# Editing a minibinder against a DUF2187 domain-containing protein

The starting design is a helical minibinder of 94 residues. Its third and fourth helices and their adjoining loops lie against a target surface made largely of strands. The target is a DUF2187 domain-containing protein, possibly just one domain of it.

Target sequence: MKGWEINYNNNKVTVENRWFGERLYVNGELQDELIGVASRARLWGKLSTGEEIKVTLGGIFKIHCRIFIDQKLVSSD

Starting design: GERERAALYRRYLERARDEEAFEAFFAALRERLRDKGIEVENLRENGRRIREIAEEDLDHAVDTLFDSLDFYEGEEREILRRAFDSVAAEFVAQ

Modelled complex:
């Protein structure tokens, strides 16, 4: 299980990659969830102020997490 | 296909490390899209972050570039993708 977390405009954005799925939280509230085993995932959500969140998870040798807010890349690992 | 685009994007990213070349690329892209009304400022800003990623992990940077282009929808996505690829092909050939 792996997780990523950032703070953006007083919002806590949390991404989890679990055995049976992926989850996106904003301030502890679940925004999106994918169930199943996948090497790639896309999750969508919103900040408390309404900005759109897109998260992509994937990679060949390592799973990378990319967080876009209002189409801008704000975090990559 | 995606394999050919990934190879093109690797070459683009290698050349785009130079700031002057990076800015020239986006100037050319804007010009190619002038009469389409498609804004690329977010793509350019993402491109700066993507260049930083490419310094350590080129495959991750290429994947991030694919993701950045995927924000556009429908006809705009196709127009942007074709313009981006066309300018990138010219860019890497020089």

Every structure and outcome here is a computed prediction, untested by experiment.

On binder helix 3, Asn46 and Arg49 hydrogen-bond to the target's backbone around Leu73. On helix 4, His60 meets target His64 and Arg66, while Asp67 forms a salt bridge with target Arg66. In the following loop, Asp70 pairs with target Arg42 and Phe71 rests against target Trp44, Lys54, Phe68 and Gln71.

Each candidate is made from the running best and compared with it. Residues belong to the binder unless identified as the target's.

## Candidate 1

Q: What do p.Glu45Tyr, p.Arg49Asn and p.Asp67Asn do together?

A: Predicted binding is greatly reduced, and no reliable pose emerges. Arg49 had bonded to the backbone of target Leu73 and Val74, and Asp67 had paired with target Arg66. Lost reach and lost charge are plausible causes, but neither is tested alone.

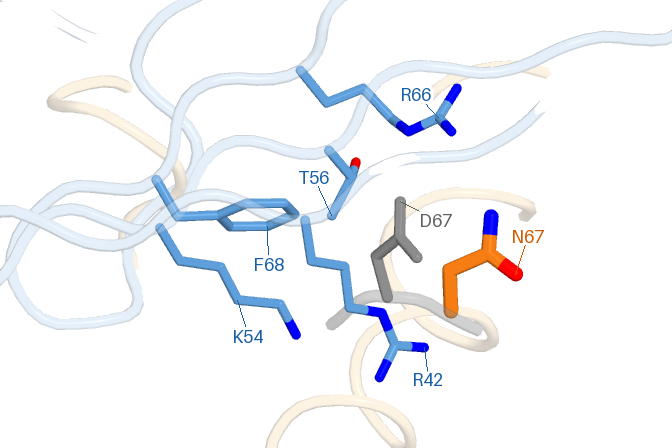
The edit p.Asp67Asn is overlaid on the earlier pose near target Lys54, Thr56 and Arg66, with the old side chain gray, the new one orange and target residues blue. Each close-up shows one of several predicted models, with close polar atoms joined by dashes; some don't hold up in repeat predictions, and the text doesn't count them.

## Candidate 2

Q: How does the design fare with p.Glu45Lys, p.Ile50Leu and p.Asp57Asn?

A: It is predicted to bind much worse and cannot be placed with confidence. Lys45 would put a positive charge near target Lys72, and Asn57 may be a weaker partner than aspartate for target His64. Ile50 had only grazed target Leu73.

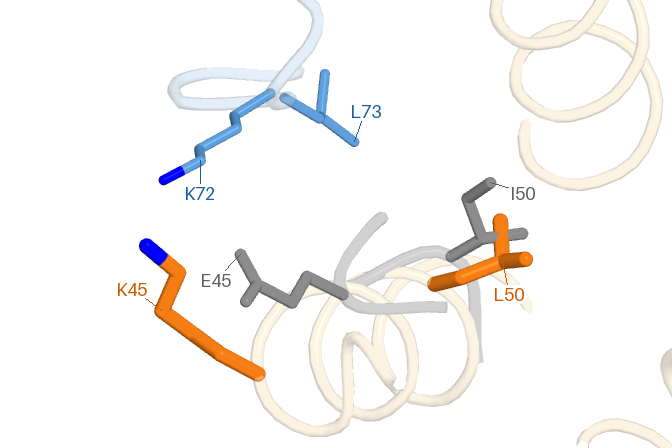
The edits p.Glu45Lys and p.Ile50Leu are overlaid on the earlier pose beside target Lys72 and Leu73.

## Candidate 3

Q: What follows from p.Glu45Gln, p.His60Asn and p.Asp67Trp?

A: The predicted effect is negative. Trp67 lies against target Arg40, Arg42, Thr56 and Arg66, but lacks the aspartate's salt bridge and hydrogen bonds, which may matter on so basic a patch. Asn60 bonds to target His64 while losing target Arg66, and position 45 still just brushes target Lys72.

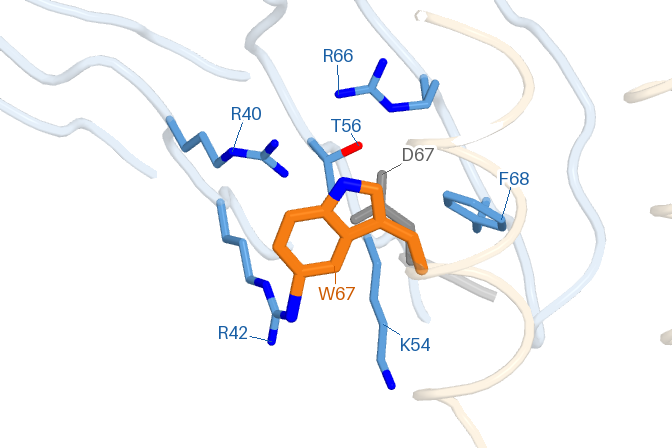
The edit p.Asp67Trp is shown with target Arg40, Arg42, Thr56 and Arg66.

## Candidate 4

Q: What does p.Asn42Val do alone?

A: Predicted binding is improved, and this becomes the running best. On helix 3, Asn42 lay against target Lys72, whereas Val42 lies against target Gln71. A nonpolar group may suit the carbon portions of these side chains. Some hydrogen bonds disappear elsewhere, so the contacts explain the gain only partly.

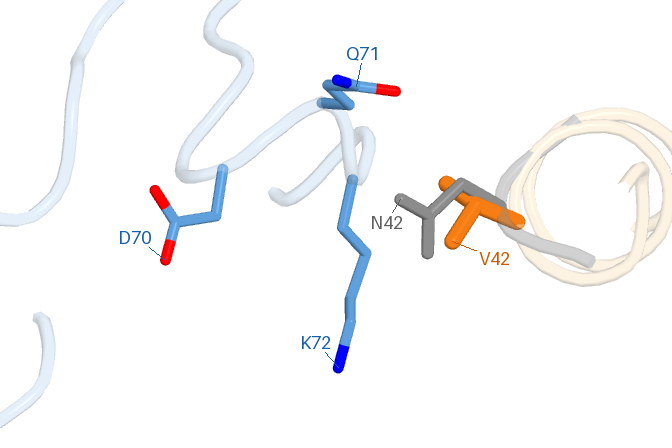
The edit p.Asn42Val is shown beside target Gln71 and Lys72.

## Candidate 5

Q: What happens with p.Ala27Ser, p.Val42Glu and p.His60Arg?

A: Predicted binding is sharply reduced. Arg60 bonds to target Ser76 but gives up histidine's bond to target His64 and its contact with target Arg66, whose charge may repel it. Asp57 also loses target His64. Glu42 still touches target Gln71, and position 27 lies off the interface.

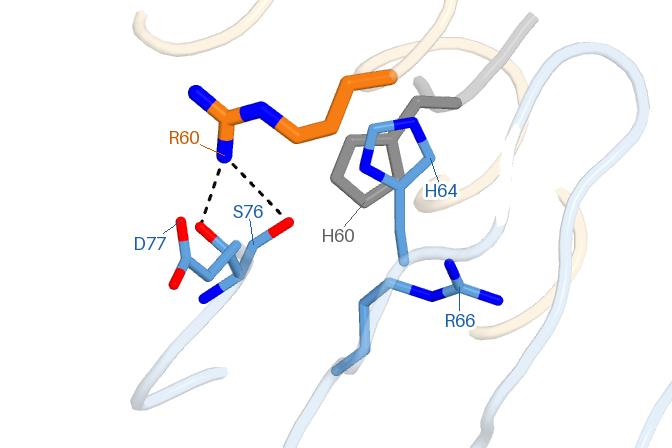
The edit p.His60Arg is shown among target His64, Arg66, Ser76 and Asp77.

## Candidate 6

Q: How do p.Thr64Val, p.Asp70Tyr and p.Phe71Leu affect the design?

A: The predicted effect is strongly negative. Val64 and Leu71 keep their predecessors' neighbours, but Tyr70 merely leans on target Arg42, where Asp70 had salt bridges to target Arg42 and Lys54. The missing charge is a likely contributor.

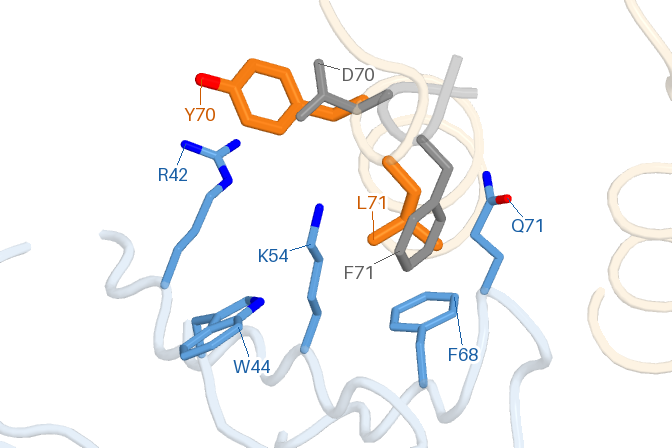
The edits p.Phe71Leu and p.Asp70Tyr are shown with target Arg42, Lys54, Phe68 and Gln71.

## Candidate 7

Q: What comes of p.Val42Asn, p.Glu56Asp and p.His60Asp?

A: The candidate is predicted to bind far worse. Asp60 gains a salt bridge with target Arg66 but loses touch with target Ser76 and Asp77. Asn42 bonds to target Gln71, yet undoes the earlier valine gain, and position 56 has no lasting contact. Added polar bonds do not guarantee a better prediction.

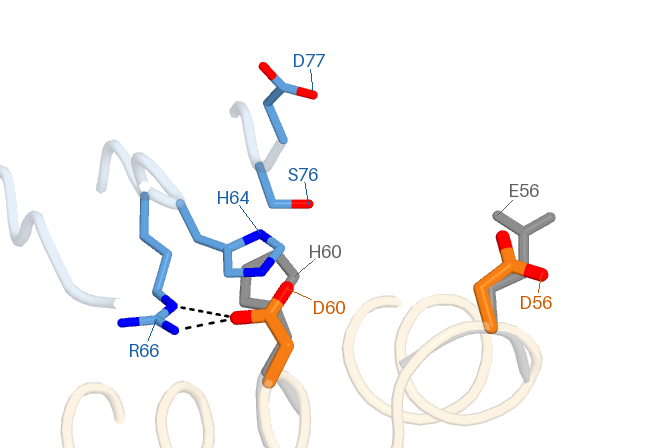
The edits p.His60Asp and p.Glu56Asp are shown with target His64, Arg66, Ser76 and Asp77.

## Candidate 8

Q: What is the effect of p.Arg48Leu, p.His60Asn and p.Asp63Ile?

A: The candidate is predicted to bind better, and all three edits enter the running best. Asn60 hydrogen-bonds to target His64, Arg66 and Ser76, where histidine bonded only to the first. Asp63 had hardly reached target Arg66, whereas Ile63 rests against it and target Arg40, perhaps using their carbon stems. Leu48 is off the interface. No single edit can take the credit, and Asn60 also appeared in the weaker candidate 3.

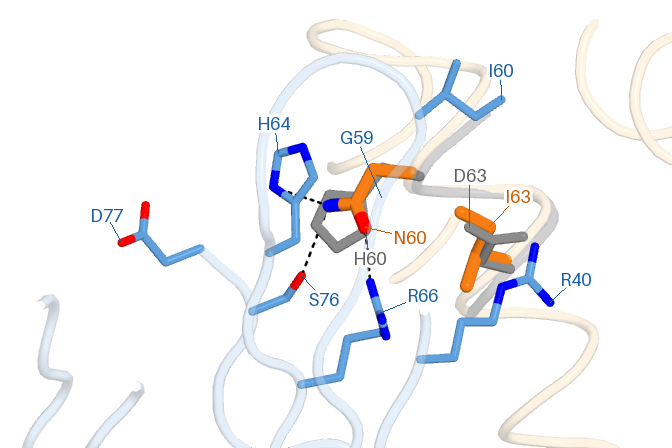
The edits p.His60Asn and p.Asp63Ile are shown with target Arg40, His64, Arg66 and Ser76.

## Candidate 9

Q: Where do p.Arg49Ile, p.Asp57Asn and p.Thr64Val lead?

A: Predicted binding is much reduced. Ile49 still touches target Leu73 but has no polar side chain to bond to its backbone. Asn57 loses the hydrogen bond to target His64, and Val64 keeps target Arg66 while losing target Leu73. Any of these losses could contribute.

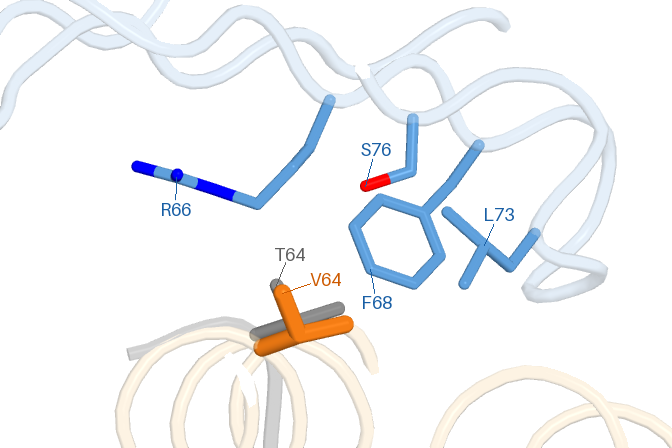
The edit p.Thr64Val is shown near target Arg66, Phe68 and Leu73.

## Candidate 10

Q: What does p.Ile53Glu do by itself?

A: It has a large negative predicted effect. Ile53, on helix 3, sat against target Ser76. Glu53 scarcely reaches that residue, and Asn60 loses its bond to it. This spot appears to suit a nonpolar side chain better than a charge.

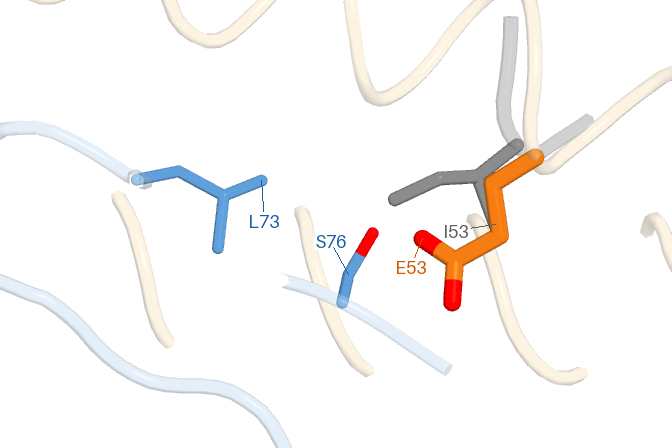
The edit p.Ile53Glu is shown beside target Leu73 and Ser76.

## Candidate 11

Q: How does the design respond to p.Val42Glu, p.Asn60Ala and p.Ile63Asp?

A: It is predicted to bind far worse, with no dependable pose. Alanine cannot make Asn60's side-chain hydrogen bonds around target His64. The other edits put charges where nonpolar groups had met target Gln71, Arg40 and Arg66.

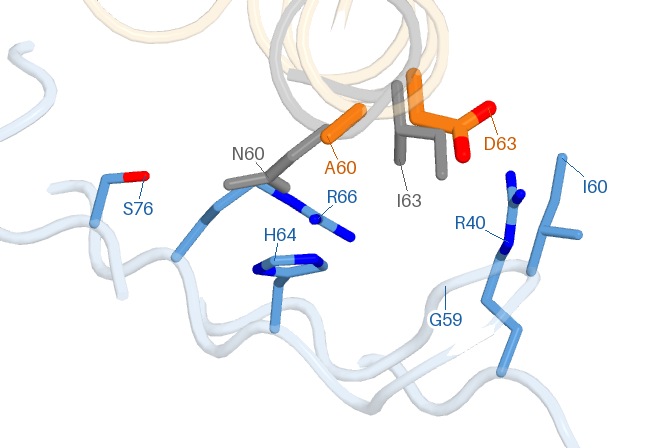
The edits p.Ile63Asp and p.Asn60Ala are shown with target Arg40, His64, Arg66 and Ser76.

## Candidate 12

Q: What do p.Arg3Glu, p.Lys36Pro and p.Arg81Leu bring?

A: Predicted binding is improved, and all three join the running best. These positions, in helix 1, a loop and helix 5, make no steady target contact before or after. Elsewhere, Thr64 gains a bond to target Arg66, Ser68 meets target Phe68 and Asp70 gains a backbone bond with target Lys54, while Asn60 loses target Ser76. Removing positive charge may help against a basic surface, but the cause is uncertain.

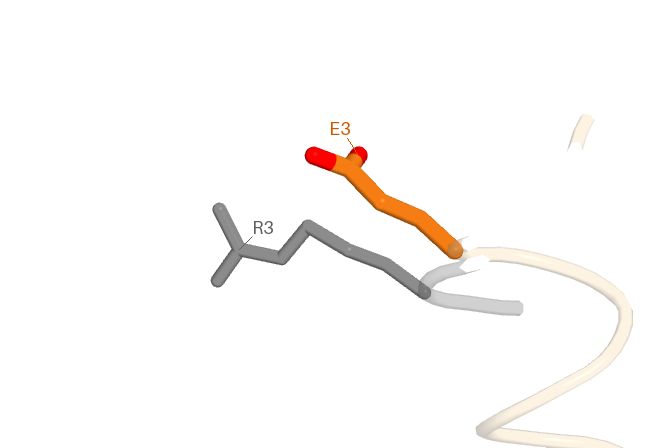
The edit p.Arg3Glu is shown, with no target residue close enough to draw.

## Candidate 13

Q: What results from p.Asn60Ala, p.Ile63Asp and p.Ser68Leu?

A: Predicted binding is heavily reduced, and the pose is uncertain. As in candidate 11, the edits at 60 and 63 remove side chains that engaged target His64 and Arg66. Leucine may also crowd the place where the small Ser68 met target Phe68.

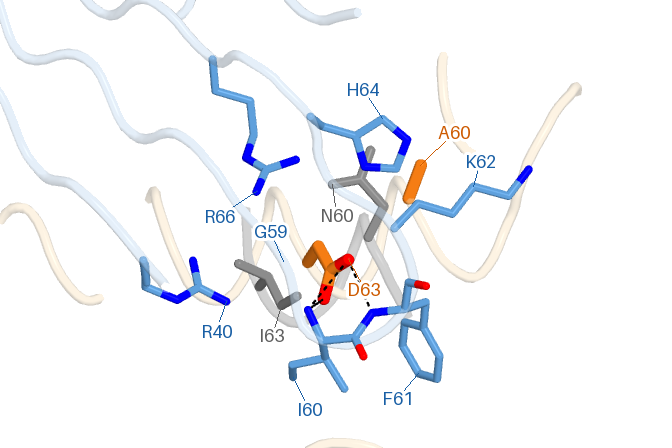
The edits p.Ile63Asp and p.Asn60Ala are shown near target Ile60, His64 and Arg66.

## Candidate 14

Q: What happens with p.Val42Leu, p.Glu45Asn and p.Ser68Lys?

A: The predicted effect is strongly negative, with no trustworthy placement. Asn45 cannot keep the salt bridge Glu45 makes with target Lys72, and Lys68 brings length and positive charge beside target Phe68. Leu42 enlarges the side chain facing target Gln71 and Lys72.

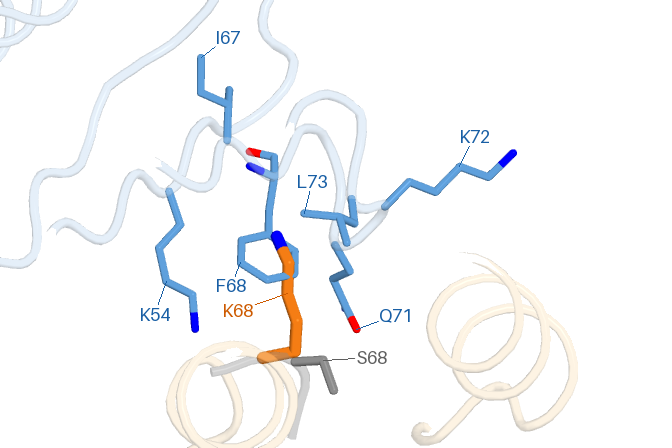
The edit p.Ser68Lys is overlaid on the earlier pose near target Lys54, Phe68 and Leu73.

## Candidate 15

Q: What does p.Val42Leu do on its own?

A: Predicted binding is essentially unchanged, and the running best keeps valine. Leucine touches the same target residues, Gln71 and Lys72, although Glu45 loses its salt bridge to the latter. Candidate 14's drop therefore probably involves its other edits, and that salt bridge seems dispensable.

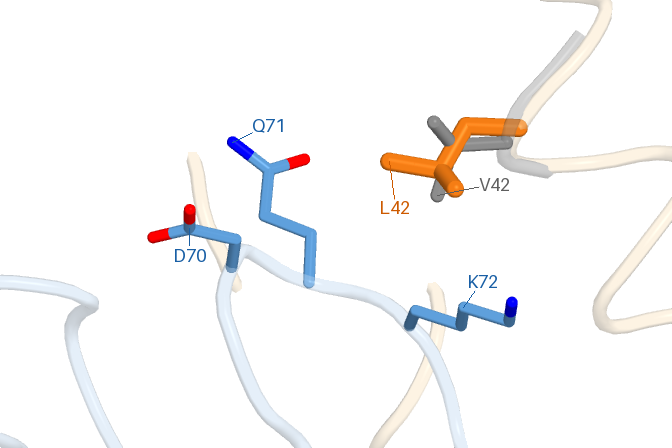
The edit p.Val42Leu is shown beside target Gln71 and Lys72.

## Candidate 16

Q: How do p.Ile53Ser, p.Asp59Glu and p.Asp67Leu play out?

A: The candidate is predicted to bind much worse. Leu67 stays against target Thr56 and Phe68, but the salt bridges to target Arg40 and Arg66 vanish, along with the hydrogen bonds. Packing seems a poor substitute for charge here. Glu59 also loses target Ile60, while position 53 makes only faint contact either way.

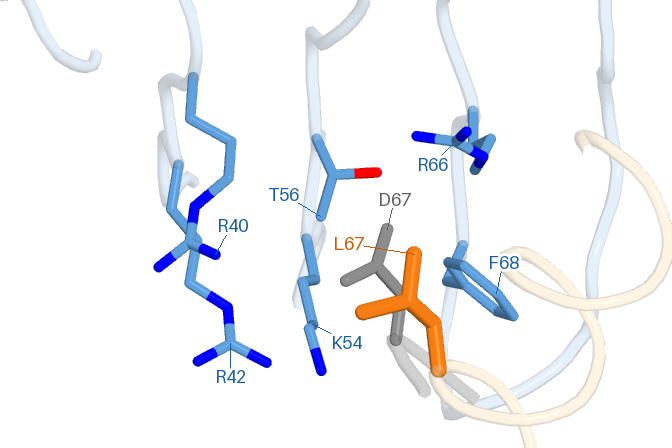
The edit p.Asp67Leu is shown with target Arg40, Thr56, Arg66 and Phe68.

## Candidate 17

Q: What follows from p.Ile63Phe, p.Asp70Glu and p.Phe71Tyr?

A: Predicted binding is greatly reduced. Phe63 meets target Ile60 in place of target Arg66. Glu70 keeps the salt bridge to target Arg42 but loses the backbone bond with target Lys54. Tyr71 bonds to target Glu52 and leaves target Phe68. Even similar side chains may disturb the fit.

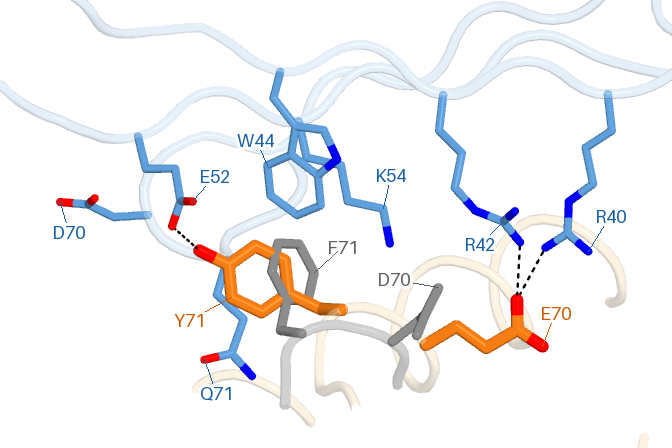
The edits p.Phe71Tyr and p.Asp70Glu are shown with target Arg42, Glu52, Lys54 and Gln71.

## Candidate 18

Q: What is the effect of p.Asn46Val, p.Ile63Asp and p.Thr64Tyr?

A: It is predicted to be strongly negative, and the binder's position is unresolved. Valine lacks the amide with which Asn46 held the backbone of target Gln71 and Leu73. Ile63 and Thr64 both lay against target Arg66, where tyrosine may be too bulky. Asp63 alone need not prevent docking, since the starting design carries it.

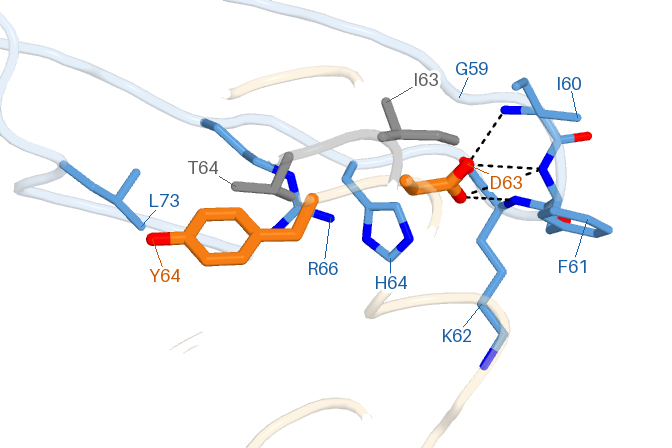
The edits p.Ile63Asp and p.Thr64Tyr are shown near target His64, Arg66 and Leu73.

## Candidate 19

Q: What comes of p.Ile53Val, p.Asp59Ala and p.Phe71Ala?

A: The design is predicted to bind far worse and has no convincing pose. Losing the ring that rested on target Lys54, Phe68 and Gln71 is a likely cause. The other edits also shorten side chains, one near target Leu73 and Ser76 and one against target Ile60.

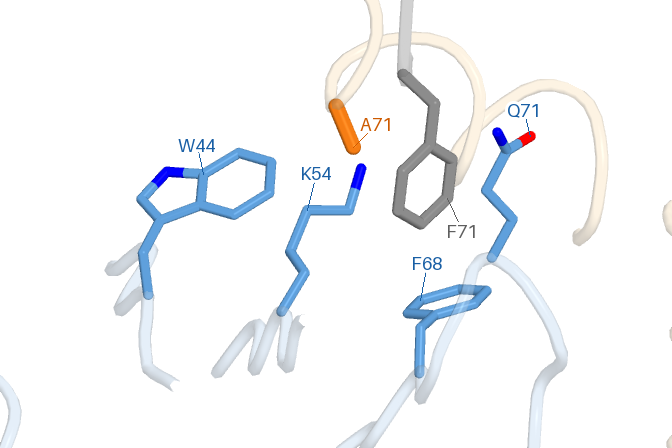
The edit p.Phe71Ala is overlaid on the earlier pose with target Trp44, Lys54, Phe68 and Gln71.

## The overall best

Candidate 12 is the best design, carrying p.Arg3Glu, p.Lys36Pro, p.Asn42Val, p.Arg48Leu, p.His60Asn, p.Asp63Ile and p.Arg81Leu. It is predicted to bind far better than the start, through a confidently modelled interface.

Final design: GEEERAALYRRYLERARDEEAFEAFFAALRERLRDPGIEVEVLRENGLRIREIAEEDLDNAVITLFDSLDFYEGEEREILLRAFDSVAAEFVAQ

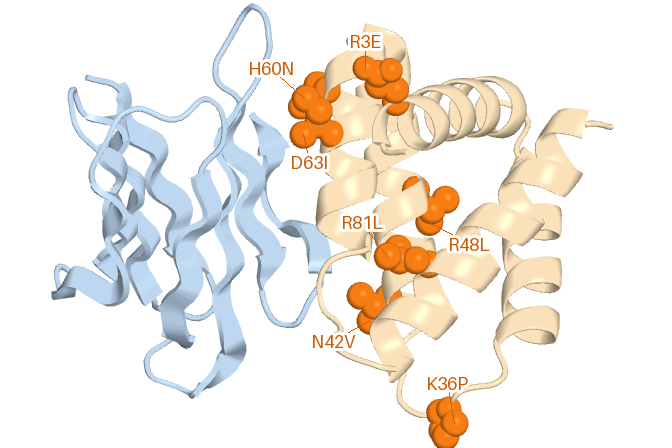
The whole final complex is shown with the target pale blue, the binder pale orange and side chains that differ from the start as orange spheres.

## What this target wants

The predictions favor aspartates at binder positions 67 and 70, facing target Arg40, Arg42, Lys54 and Arg66, with Phe71 against target Phe68. Along helix 3, they favor Asn46 and Arg49 bonding to the target's backbone, valine or leucine at 42, and isoleucine at 53. Around target His64 and Arg66, the favored set is Asp57, Asn60, Ile63 and Thr64, with a small Ser68 beside target Phe68.

The predictions argue against glutamate at 53, removing the charge at 67 or 70, stripping away hydrogen-bonding side chains, and adding bulk at 64 or 68. Fewer positive charges away from the interface may also help. Only positions 42 and 53 are tested alone, so the other preferences are inferences from combined edits.